Antibody Fv design against immunity protein Imm1

This site on Imm1, an immunity protein from Actinoplanes, mixes exposed aromatic and methionine side chains with charged and polar groups. A binder has to cover the hydrophobic surface without burying a charge that has no partner. The binder here is an antibody Fv, numbered sequentially along each chain rather than by an antibody scheme.

Target sequence (possibly a single domain): MSSWHFAHESGPVTGEGAVTHLRERVAAGELETWLRHDDGRMLGVVTNGNRAMVMAMDEFGDPSRHAVDPDANGEESGYRLSNGQVDRYDNRDTIPLGTALDVVRELIDHGRWPAEVAWQDDRN

Starting Fv: VH: QVQLQQSGAELARPGASVKLSCKASGYDFEYQAFNWVKQRTGQGLEWIGEIIPLFGVAYYNEKFKGKATLTADKSSSTAYMQLSSLTSEDSAVYFCTRRDLALTPKKPRTYYWGQGTLVTVSA VL: QAVVTQESALTTSPGETVTLTCRSSTGAVTNSHYANWVQEKPDHLFTGLIGGTNNRTPGVPARFSGSLIGDKAALTITGAQTEDEAIYFCALRHKSNLVFGGGTKLTVL

A model of the two together, with the target as the first chain:
Amino acid sequence: MSSWHFAHESGPVTGEGAVTHLRERVAAGELETWLRHDDGRMLGVVTNGNRAMVMAMDEFGDPSRHAVDPDANGEESGYRLSNGQVDRYDNRDTIPLGTALDVVRELIDHGRWPAEVAWQDDRN
Amino acid sequence: QVQLQQSGAELARPGASVKLSCKASGYDFEYQAFNWVKQRTGQGLEWIGEIIPLFGVAYYNEKFKGKATLTADKSSSTAYMQLSSLTSEDSAVYFCTRRDLALTPKKPRTYYWGQGTLVTVSA
Amino acid sequence: QAVVTQESALTTSPGETVTLTCRSSTGAVTNSHYANWVQEKPDHLFTGLIGGTNNRTPGVPARFSGSLIGDKAALTITGAQTEDEAIYFCALRHKSNLVFGGGTKLTVL
Repeated sequence: MSSWHFAHESGPVTGEGAVTHLRERVAAGELETWLRHDDGRMLGVVTNGNRAMVMAMDEFGDPSRHAVDPDANGEESGYRLSNGQVDRYDNRDTIPLGTALDVVRELIDHGRWPAEVAWQDDRN
Repeated sequence: QVQLQQSGAELARPGASVKLSCKASGYDFEYQAFNWVKQRTGQGLEWIGEIIPLFGVAYYNEKFKGKATLTADKSSSTAYMQLSSLTSEDSAVYFCTRRDLALTPKKPRTYYWGQGTLVTVSA
Repeated sequence: QAVVTQESALTTSPGETVTLTCRSSTGAVTNSHYANWVQEKPDHLFTGLIGGTNNRTPGVPARFSGSLIGDKAALTITGAQTEDEAIYFCALRHKSNLVFGGGTKLTVL
């Protein structure tokens, strides 16, 4: 069983529980969400309500990969971080919010990146 | 601009403990990672550990497990390092550094350094 | 135990290009080591220069650049200036550890 935790929660979550919590956070205007695994890995999700930047991190928060949408064009703004900064990302570096929730569910329930979701190696 | 302000110099005896502080300005304290680094005269730099206040989790260089304890207090926006069972080997300047958690995967993780805190352990 | 090795000292002149290197005892330095470069000036004044191999910290002069060259991380100063006289440390992530090199004393004559 996965041992992923939200930052301000005391217990582990299931994939469905995490998706529900993420939807509630977005509805409340909390657009930057982080989860941590007991082994030190982290998952960051920053959304504008339409798309999300989904970042997987190695232990110690070093970048590992992020989800991409290789055929998407254009860019969107509105990715508000907890420090008040509003980021703009190319749509190729984000995925639809619904797809981001599927990535979160799969990672939590099965410990793997979904095969149908492309990613970019952020180690450069 | 987030600034790091470290506590003042410490003079301690062998066997004592000291607690160093690193105050960060700004309400986003939780969304940063704080590292501690030791510099002894003529010995270069050693990484002690990292704490991420958002999760309240610290990671340590194995060499410093049992010597250093990292904590964070979000209400005061302050990271702490306690050094225990002091010996002359602990005499050094100690730096805190910070980095943001990833804002984007394409931005660099840059480290901002505090001014350092001198710890002197003498019999 | 990983050991990170740097040149102990280098001398250059104003206007010259100089390259400092950073080697790991465990093998080739890659982007997964997230090479970091830090400048130390007198009285323990540390300034972060480069993170993640090649990413310049905002406000750091453009003459500083980071790269991988062969099996090593490198810091290149293109058009060195007298104020660049300092000690330069690299740090490499080795999975669960962060390891500093011994530092390179750069003299600018």

All structures and effects come from comparing computed models, and none is measured.

At the outset, heavy-chain CDR-H1 and CDR-H2 gather around target Trp34, and CDR-H3 reaches across target Met42, Met53 and Met55. Both chains meet target Phe60, and light-chain CDR-L1 lies against target Pro63 and Arg123. Each variant is made from, and compared with, the working design, meaning the best one so far.

Variant 1. Changing heavy-chain Phe55 to Tyr and light-chain Asn31 to Ile weakens predicted binding. Phe55 in CDR-H2 lies against target Ala7, Trp34, Leu35, Arg36 and Met42. Tyr keeps only Trp34 and Met42 of these, adding a backbone hydrogen bond to target His8. Ile31 cannot make the hydrogen bond that Asn gives to the target Arg123 backbone. Either swap could be responsible, and both are dropped.

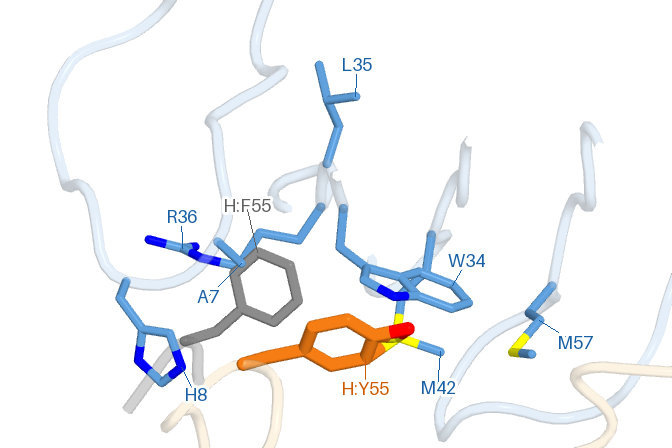
Heavy-chain Phe55 to Tyr near target Trp34, Arg36 and Met42, with the old side chain gray, the new one orange and target residues blue. Dashes in these pictures mark polar contacts in a single prediction; a bond that most other predictions lack is treated as absent in the text.

Variant 2. Heavy-chain Leu101 to Tyr and Arg109 to Ser, with light-chain Ser32 to Gly and Arg93 to Gln, rank lower. In CDR-H3, Tyr101 trades target Met42 for Met57 and Gly61, while Ser109 loses hold of target Pro63. Gln93 in CDR-L3 stays against target Phe60 but lacks the charge for a salt bridge with Asp62, a plausible cost. Position 32 only grazes the target either way.

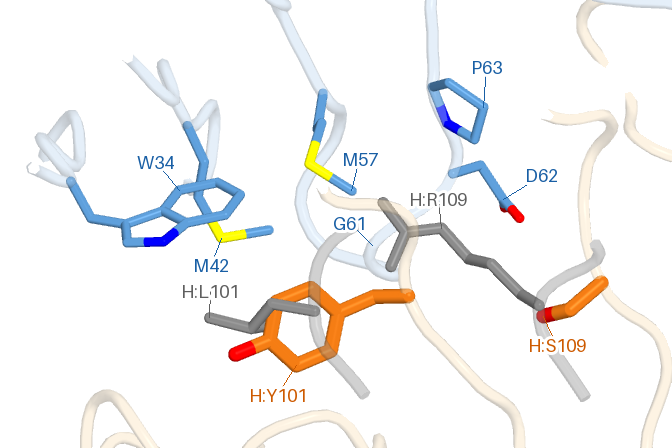
Heavy-chain Leu101 to Tyr and Arg109 to Ser, with target Trp34, Met42, Met57 and Pro63.

Variant 3. Heavy-chain Tyr27 to Asn and Leu101 to Tyr leave predicted binding about level, and neither is kept. Position 27 in CDR-H1 sits at the fringe, near target Asn83. Tyr101 again holds target Trp34 and exchanges Met42 for Met57 and Gly61. The larger ring appears tolerated, which points to the other swaps as the trouble in variant 2.

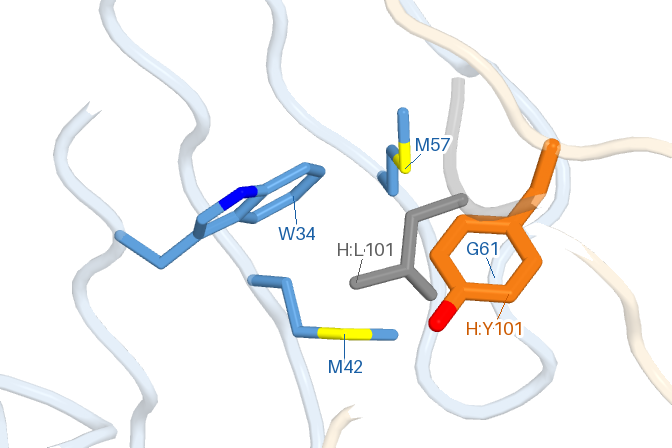
Heavy-chain Leu101 to Tyr among target Trp34, Met42, Met57 and Gly61.

Variant 4. Heavy-chain Pro105 to His with light-chain Tyr34 to Lys gives a large predicted loss. Pro105 in CDR-H3 rests on target Met53, Met55 and His66, which His only brushes. Tyr34 in CDR-L1 covers target Asp62, Pro63 and Arg123 and hydrogen-bonds to the Pro63 backbone, whereas Lys retains just Asp62. A positive charge near the acid seems a poor substitute for the ring, though two patches are disturbed at once.

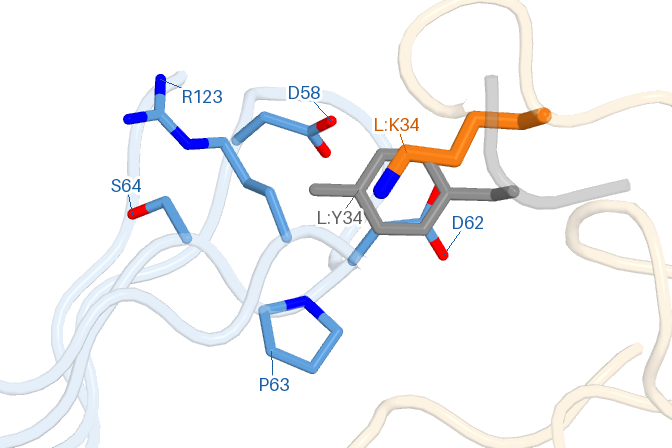
Light-chain Tyr34 to Lys beside target Asp62, Pro63 and Arg123.

Variant 5. With heavy-chain Tyr27 to Arg and Tyr31 to Trp, the rank is essentially unchanged, and the working design stands. Trp31 in CDR-H1 covers target Glu32, Trp34 and Ser82 as Tyr does, hydrogen-bonding to Glu32 instead of Ser82. One aromatic donor appears to stand in for another, while Arg27 stays peripheral.

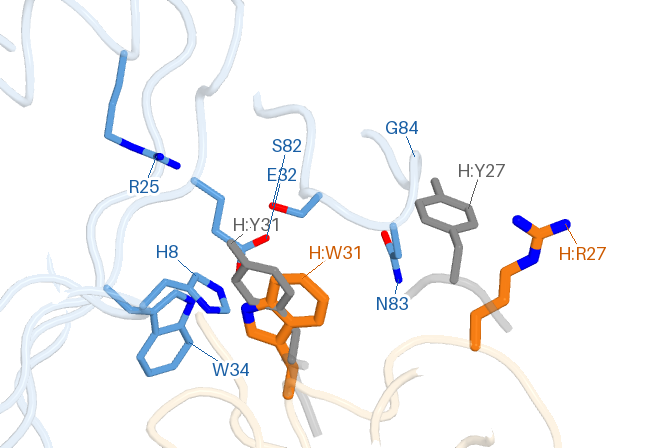
Heavy-chain Tyr31 to Trp and Tyr27 to Arg, with target Glu32, Trp34, Ser82 and Asn83.

Variant 6. Heavy-chain Tyr31 to Ile, Leu54 to Asp and Phe55 to Leu, plus light-chain Lys95 to Leu, are predicted to impair binding severely. Ile31 keeps only target Trp34, Asp54 lets go of target Ala7 and Trp34, and Leu55 no longer reaches target Ala7, Leu35 or Arg36. Position 95 is marginal before and after. Thinning the hydrophobic cover around Trp34, and adding a charge there, is the likely cause.

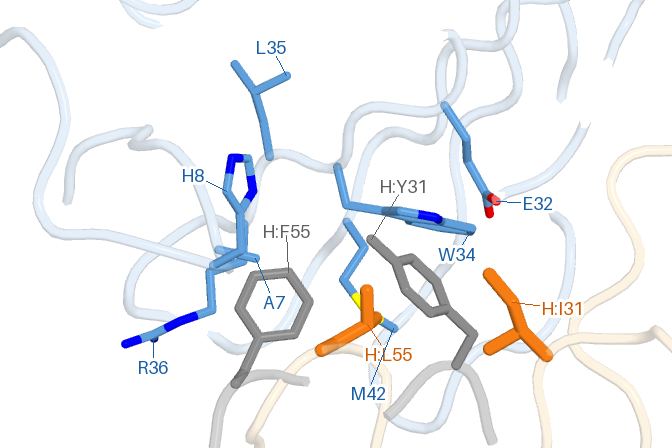
Heavy-chain Phe55 to Leu and Tyr31 to Ile around target Glu32, Trp34, Arg36 and Met42.

Variant 7. Heavy-chain Asp28 to Pro and light-chain Arg93 to Lys make predicted binding stronger, and both enter the working design. Lys93 preserves the contact with target Phe60 and the salt bridge to Asp62, while Pro28 in CDR-H1 eases away from target Asn83. Elsewhere, heavy-chain Arg99 gains a salt bridge to target Asp62. That bridge also appears in lower-ranking variants, so the contacts do not clearly explain the gain.

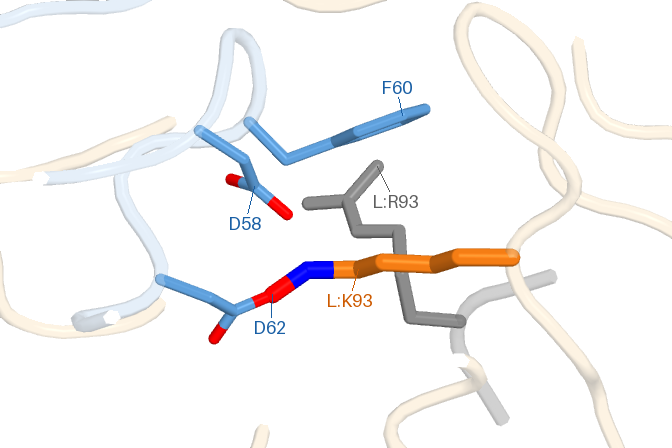
Light-chain Arg93 to Lys near target Asp58, Phe60 and Asp62.

Variant 8. Light-chain Ser96 to Tyr and Leu98 to Arg, both in CDR-L3, bring a predicted gain and are carried forward. Ser96 offers a backbone hydrogen bond to target Glu59; Tyr lies against Glu59 and hydrogen-bonds to the target Asp39 backbone. Leu98 hardly reaches target Phe60, but Arg leans on it and pairs with Asp62. Light-chain Lys93 also picks up a salt bridge to target Glu59. Long, positive side chains plausibly suit this stretch because they can both cover the ring and reach the acids.

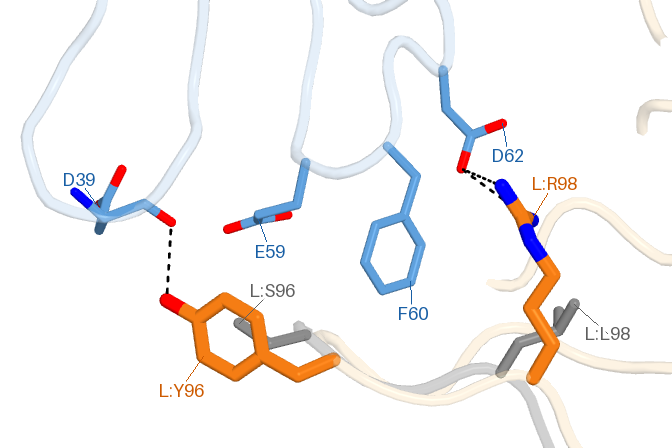
Light-chain Ser96 to Tyr and Leu98 to Arg, with target Asp39, Glu59, Phe60 and Asp62.

Variant 9. Heavy-chain Leu54 to Phe and light-chain Asn31 to Asp produce no clear predicted change and are not adopted. Phe54 keeps target Trp34 and adds His8, so a larger hydrophobic group seems to fit. Asp31 holds target Arg123 and Asn124 as Asn does, adding a hydrogen bond to Asn124.

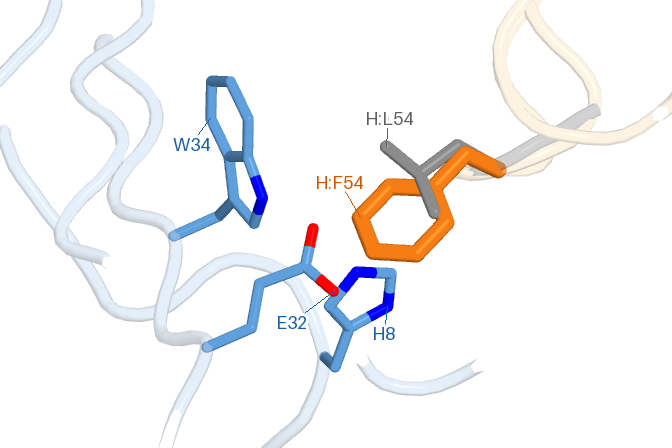
Heavy-chain Leu54 to Phe beside target His8, Glu32 and Trp34.

Variant 10. Heavy-chain Glu50 to Ile with light-chain Ser32 to Glu ranks alongside the working design, which stays. Either side chain at position 50 in CDR-H2 touches target Phe60. Glu32 in CDR-L1 turns a glancing contact with target Arg123 into a salt bridge. The new pair may recover little more than it costs to pull its charges out of water.

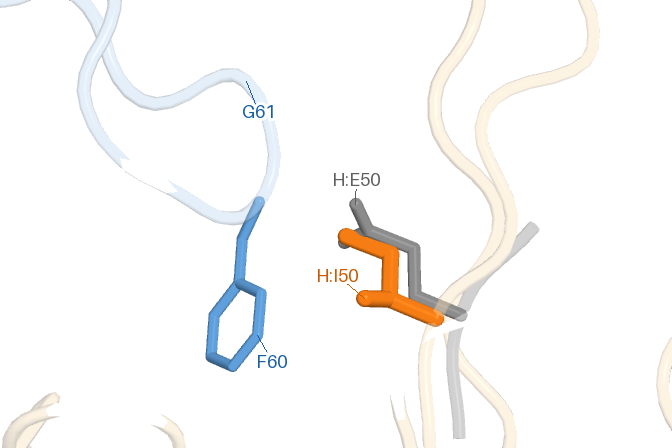
Heavy-chain Glu50 to Ile next to target Phe60 and Gly61.

Variant 11. After heavy-chain Leu54 to Gly and Arg99 to Pro, predicted binding is much weaker. Gly54 has no side chain to lay on target Trp34. Arg99 in CDR-H3 hydrogen-bonds to the backbone of target Phe60 and Gly61 and pairs with Asp62, all of which Pro gives up. Both swaps may also alter loop shape, and their effects cannot be separated.

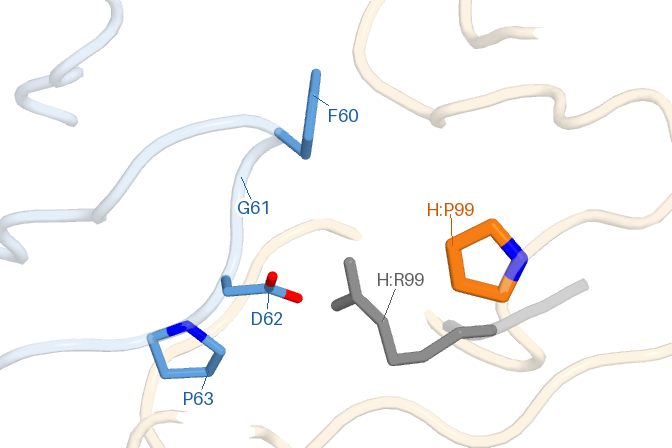
Heavy-chain Arg99 to Pro alongside target Phe60, Gly61, Asp62 and Pro63.

Variant 12. Heavy-chain Pro28 to Asp, Ala33 to Phe, Leu103 to Pro and Thr104 to Gly together rank higher, and all are kept. Phe33 in CDR-H1 reaches target Met42 and Gly61, which Ala does not. Pro103 in CDR-H3 keeps target Trp34 and Val46 and adds Leu81, giving up Gly44, Met55 and a backbone hydrogen bond to Tyr89. Asp28 regains target Asn83, and position 104 remains marginal. Fuller hydrophobic packing or a reshaped CDR-H3 may be responsible, but no swap is isolated.

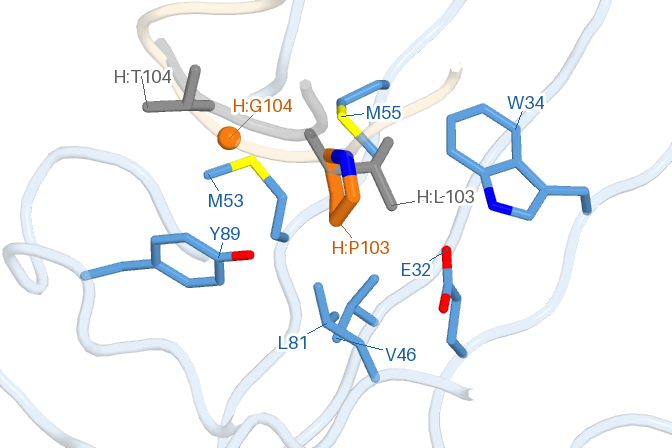
Heavy-chain Leu103 to Pro and Thr104 to Gly, with target Trp34, Val46, Met55, Leu81 and Tyr89.

Variant 13. Heavy-chain Leu54 to Val and Arg99 to Met are predicted to impair binding. Val54 falls short of target Trp34. Met99 is long but uncharged, and loses the hydrogen bonds to the target Phe60 and Gly61 backbone along with the Asp62 salt bridge. These milder swaps remove much the same contacts as variant 11, suggesting that reach at 54, charge at 99, or both matter.

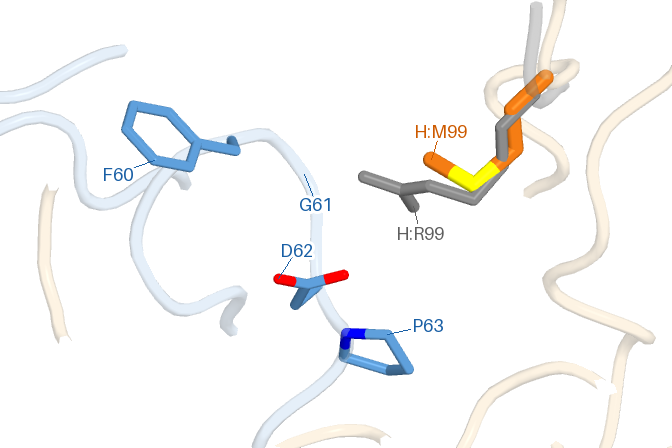
Heavy-chain Arg99 to Met near target Phe60, Gly61 and Asp62.

Variant 14. Heavy-chain Pro103 to Lys and Pro108 to Gly, with light-chain Tyr96 to Leu and Arg98 to Gly, give a predicted loss. Lys103 leaves target Trp34, Val46 and Leu81 for a salt bridge with Glu32, and Gly98 abandons target Phe60 and Asp62. These look like the costly changes, since Leu96 retains target Glu59 and Phe60, and Pro108 only skims target Pro63 to begin with.

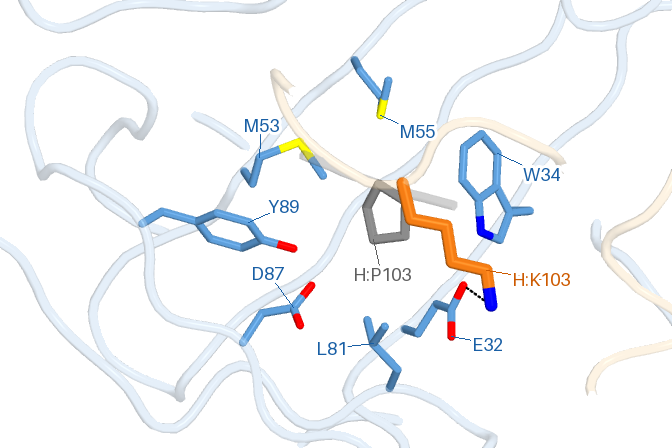
Heavy-chain Pro103 to Lys among target Glu32, Trp34, Leu81 and Tyr89.

Variant 15. Heavy-chain Tyr31 to Lys and light-chain Tyr96 to Gly leave the rank about the same and are set aside. Lys31 replaces the ring's contacts with target Glu32, Trp34 and Ser82 by a salt bridge to Glu32. Gly96 makes only a backbone hydrogen bond to target Glu59. Neither ring seems essential, hinting that light-chain Arg98 matters more to the gain in variant 8.

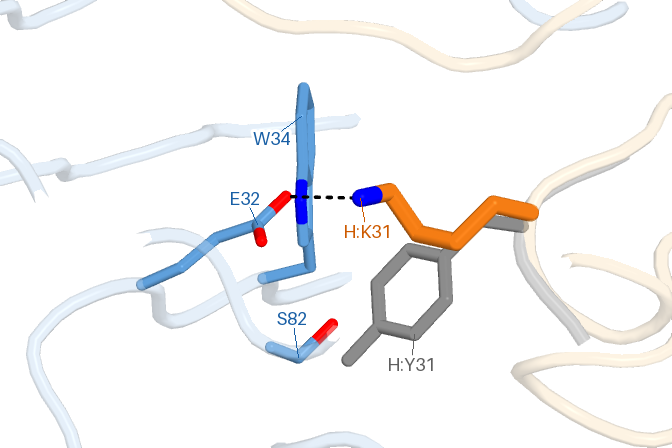
Heavy-chain Tyr31 to Lys beside target Glu32, Trp34 and Ser82.

Variant 16. Under heavy-chain Tyr59 to Lys and light-chain Lys93 to Arg, predicted binding holds steady, and neither swap is retained. Lys59 in CDR-H2 keeps target Phe60, loses Gly40 and hydrogen-bonds to the Glu59 backbone. Arg93 pairs with target Asp58 and Asp62, where Lys pairs with Glu59 and Asp62. Either positive residue seems able to find partners among these acids.

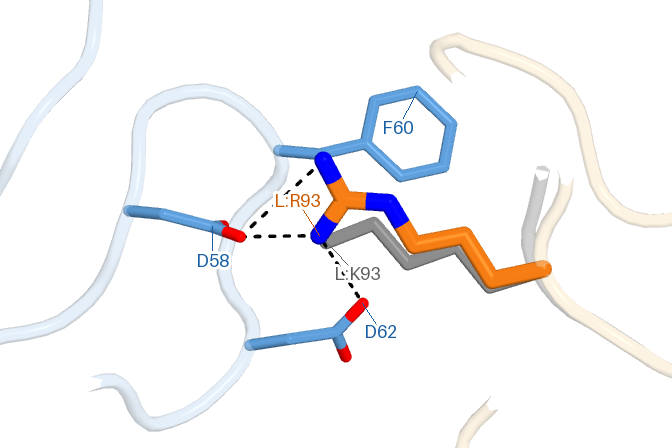
Light-chain Lys93 to Arg near target Asp58, Phe60 and Asp62, with the old binder laid onto the new pose.

The best design overall is variant 12, which ranks far above the start and has a confidently modelled interface. It carries heavy-chain Phe33, Pro103 and Gly104 and light-chain Lys93, Tyr96 and Arg98, with heavy-chain Asp28 restored.

Final Fv: VH: QVQLQQSGAELARPGASVKLSCKASGYDFEYQFFNWVKQRTGQGLEWIGEIIPLFGVAYYNEKFKGKATLTADKSSSTAYMQLSSLTSEDSAVYFCTRRDLAPGPKKPRTYYWGQGTLVTVSA VL: QAVVTQESALTTSPGETVTLTCRSSTGAVTNSHYANWVQEKPDHLFTGLIGGTNNRTPGVPARFSGSLIGDKAALTITGAQTEDEAIYFCALKHKYNRVFGGGTKLTVL

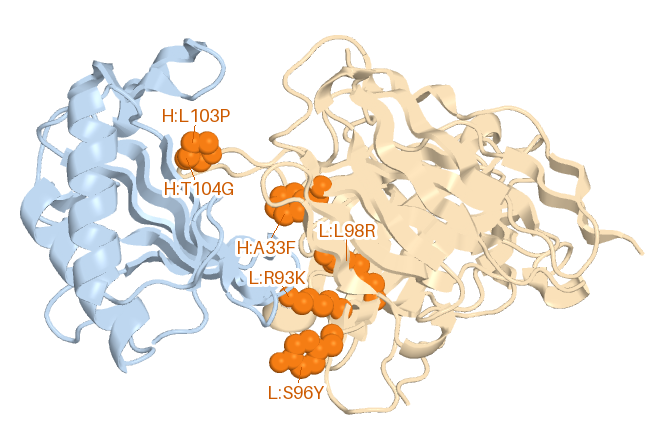
The whole final complex, with the target pale blue, the binder pale orange and side chains that differ from the start as orange spheres.

With the caution that every swap is tested in combination, the predictions favor hydrophobic cover over target Trp34 and Met42. That means Phe at heavy-chain 33 and 55, Leu or Phe at 54, Leu or Tyr at 101, and Pro at 103. Around target Glu59, Phe60 and Asp62, they favor long, positive side chains: Arg at heavy-chain 99 and light-chain 98, and Lys or Arg at light-chain 93. They also support keeping heavy-chain Pro105 and light-chain Tyr34, the latter against target Pro63 and Arg123.

There is more latitude at heavy-chain 27, 31, 50 and 59 and at light-chain 32 and 96, and new salt bridges at the rim bring no evident predicted gain. The changes to avoid are shortening or charging heavy-chain 54, replacing heavy-chain Phe55, trading the packing at heavy-chain 103 for an ion pair, and removing the positive charges that face target Asp62.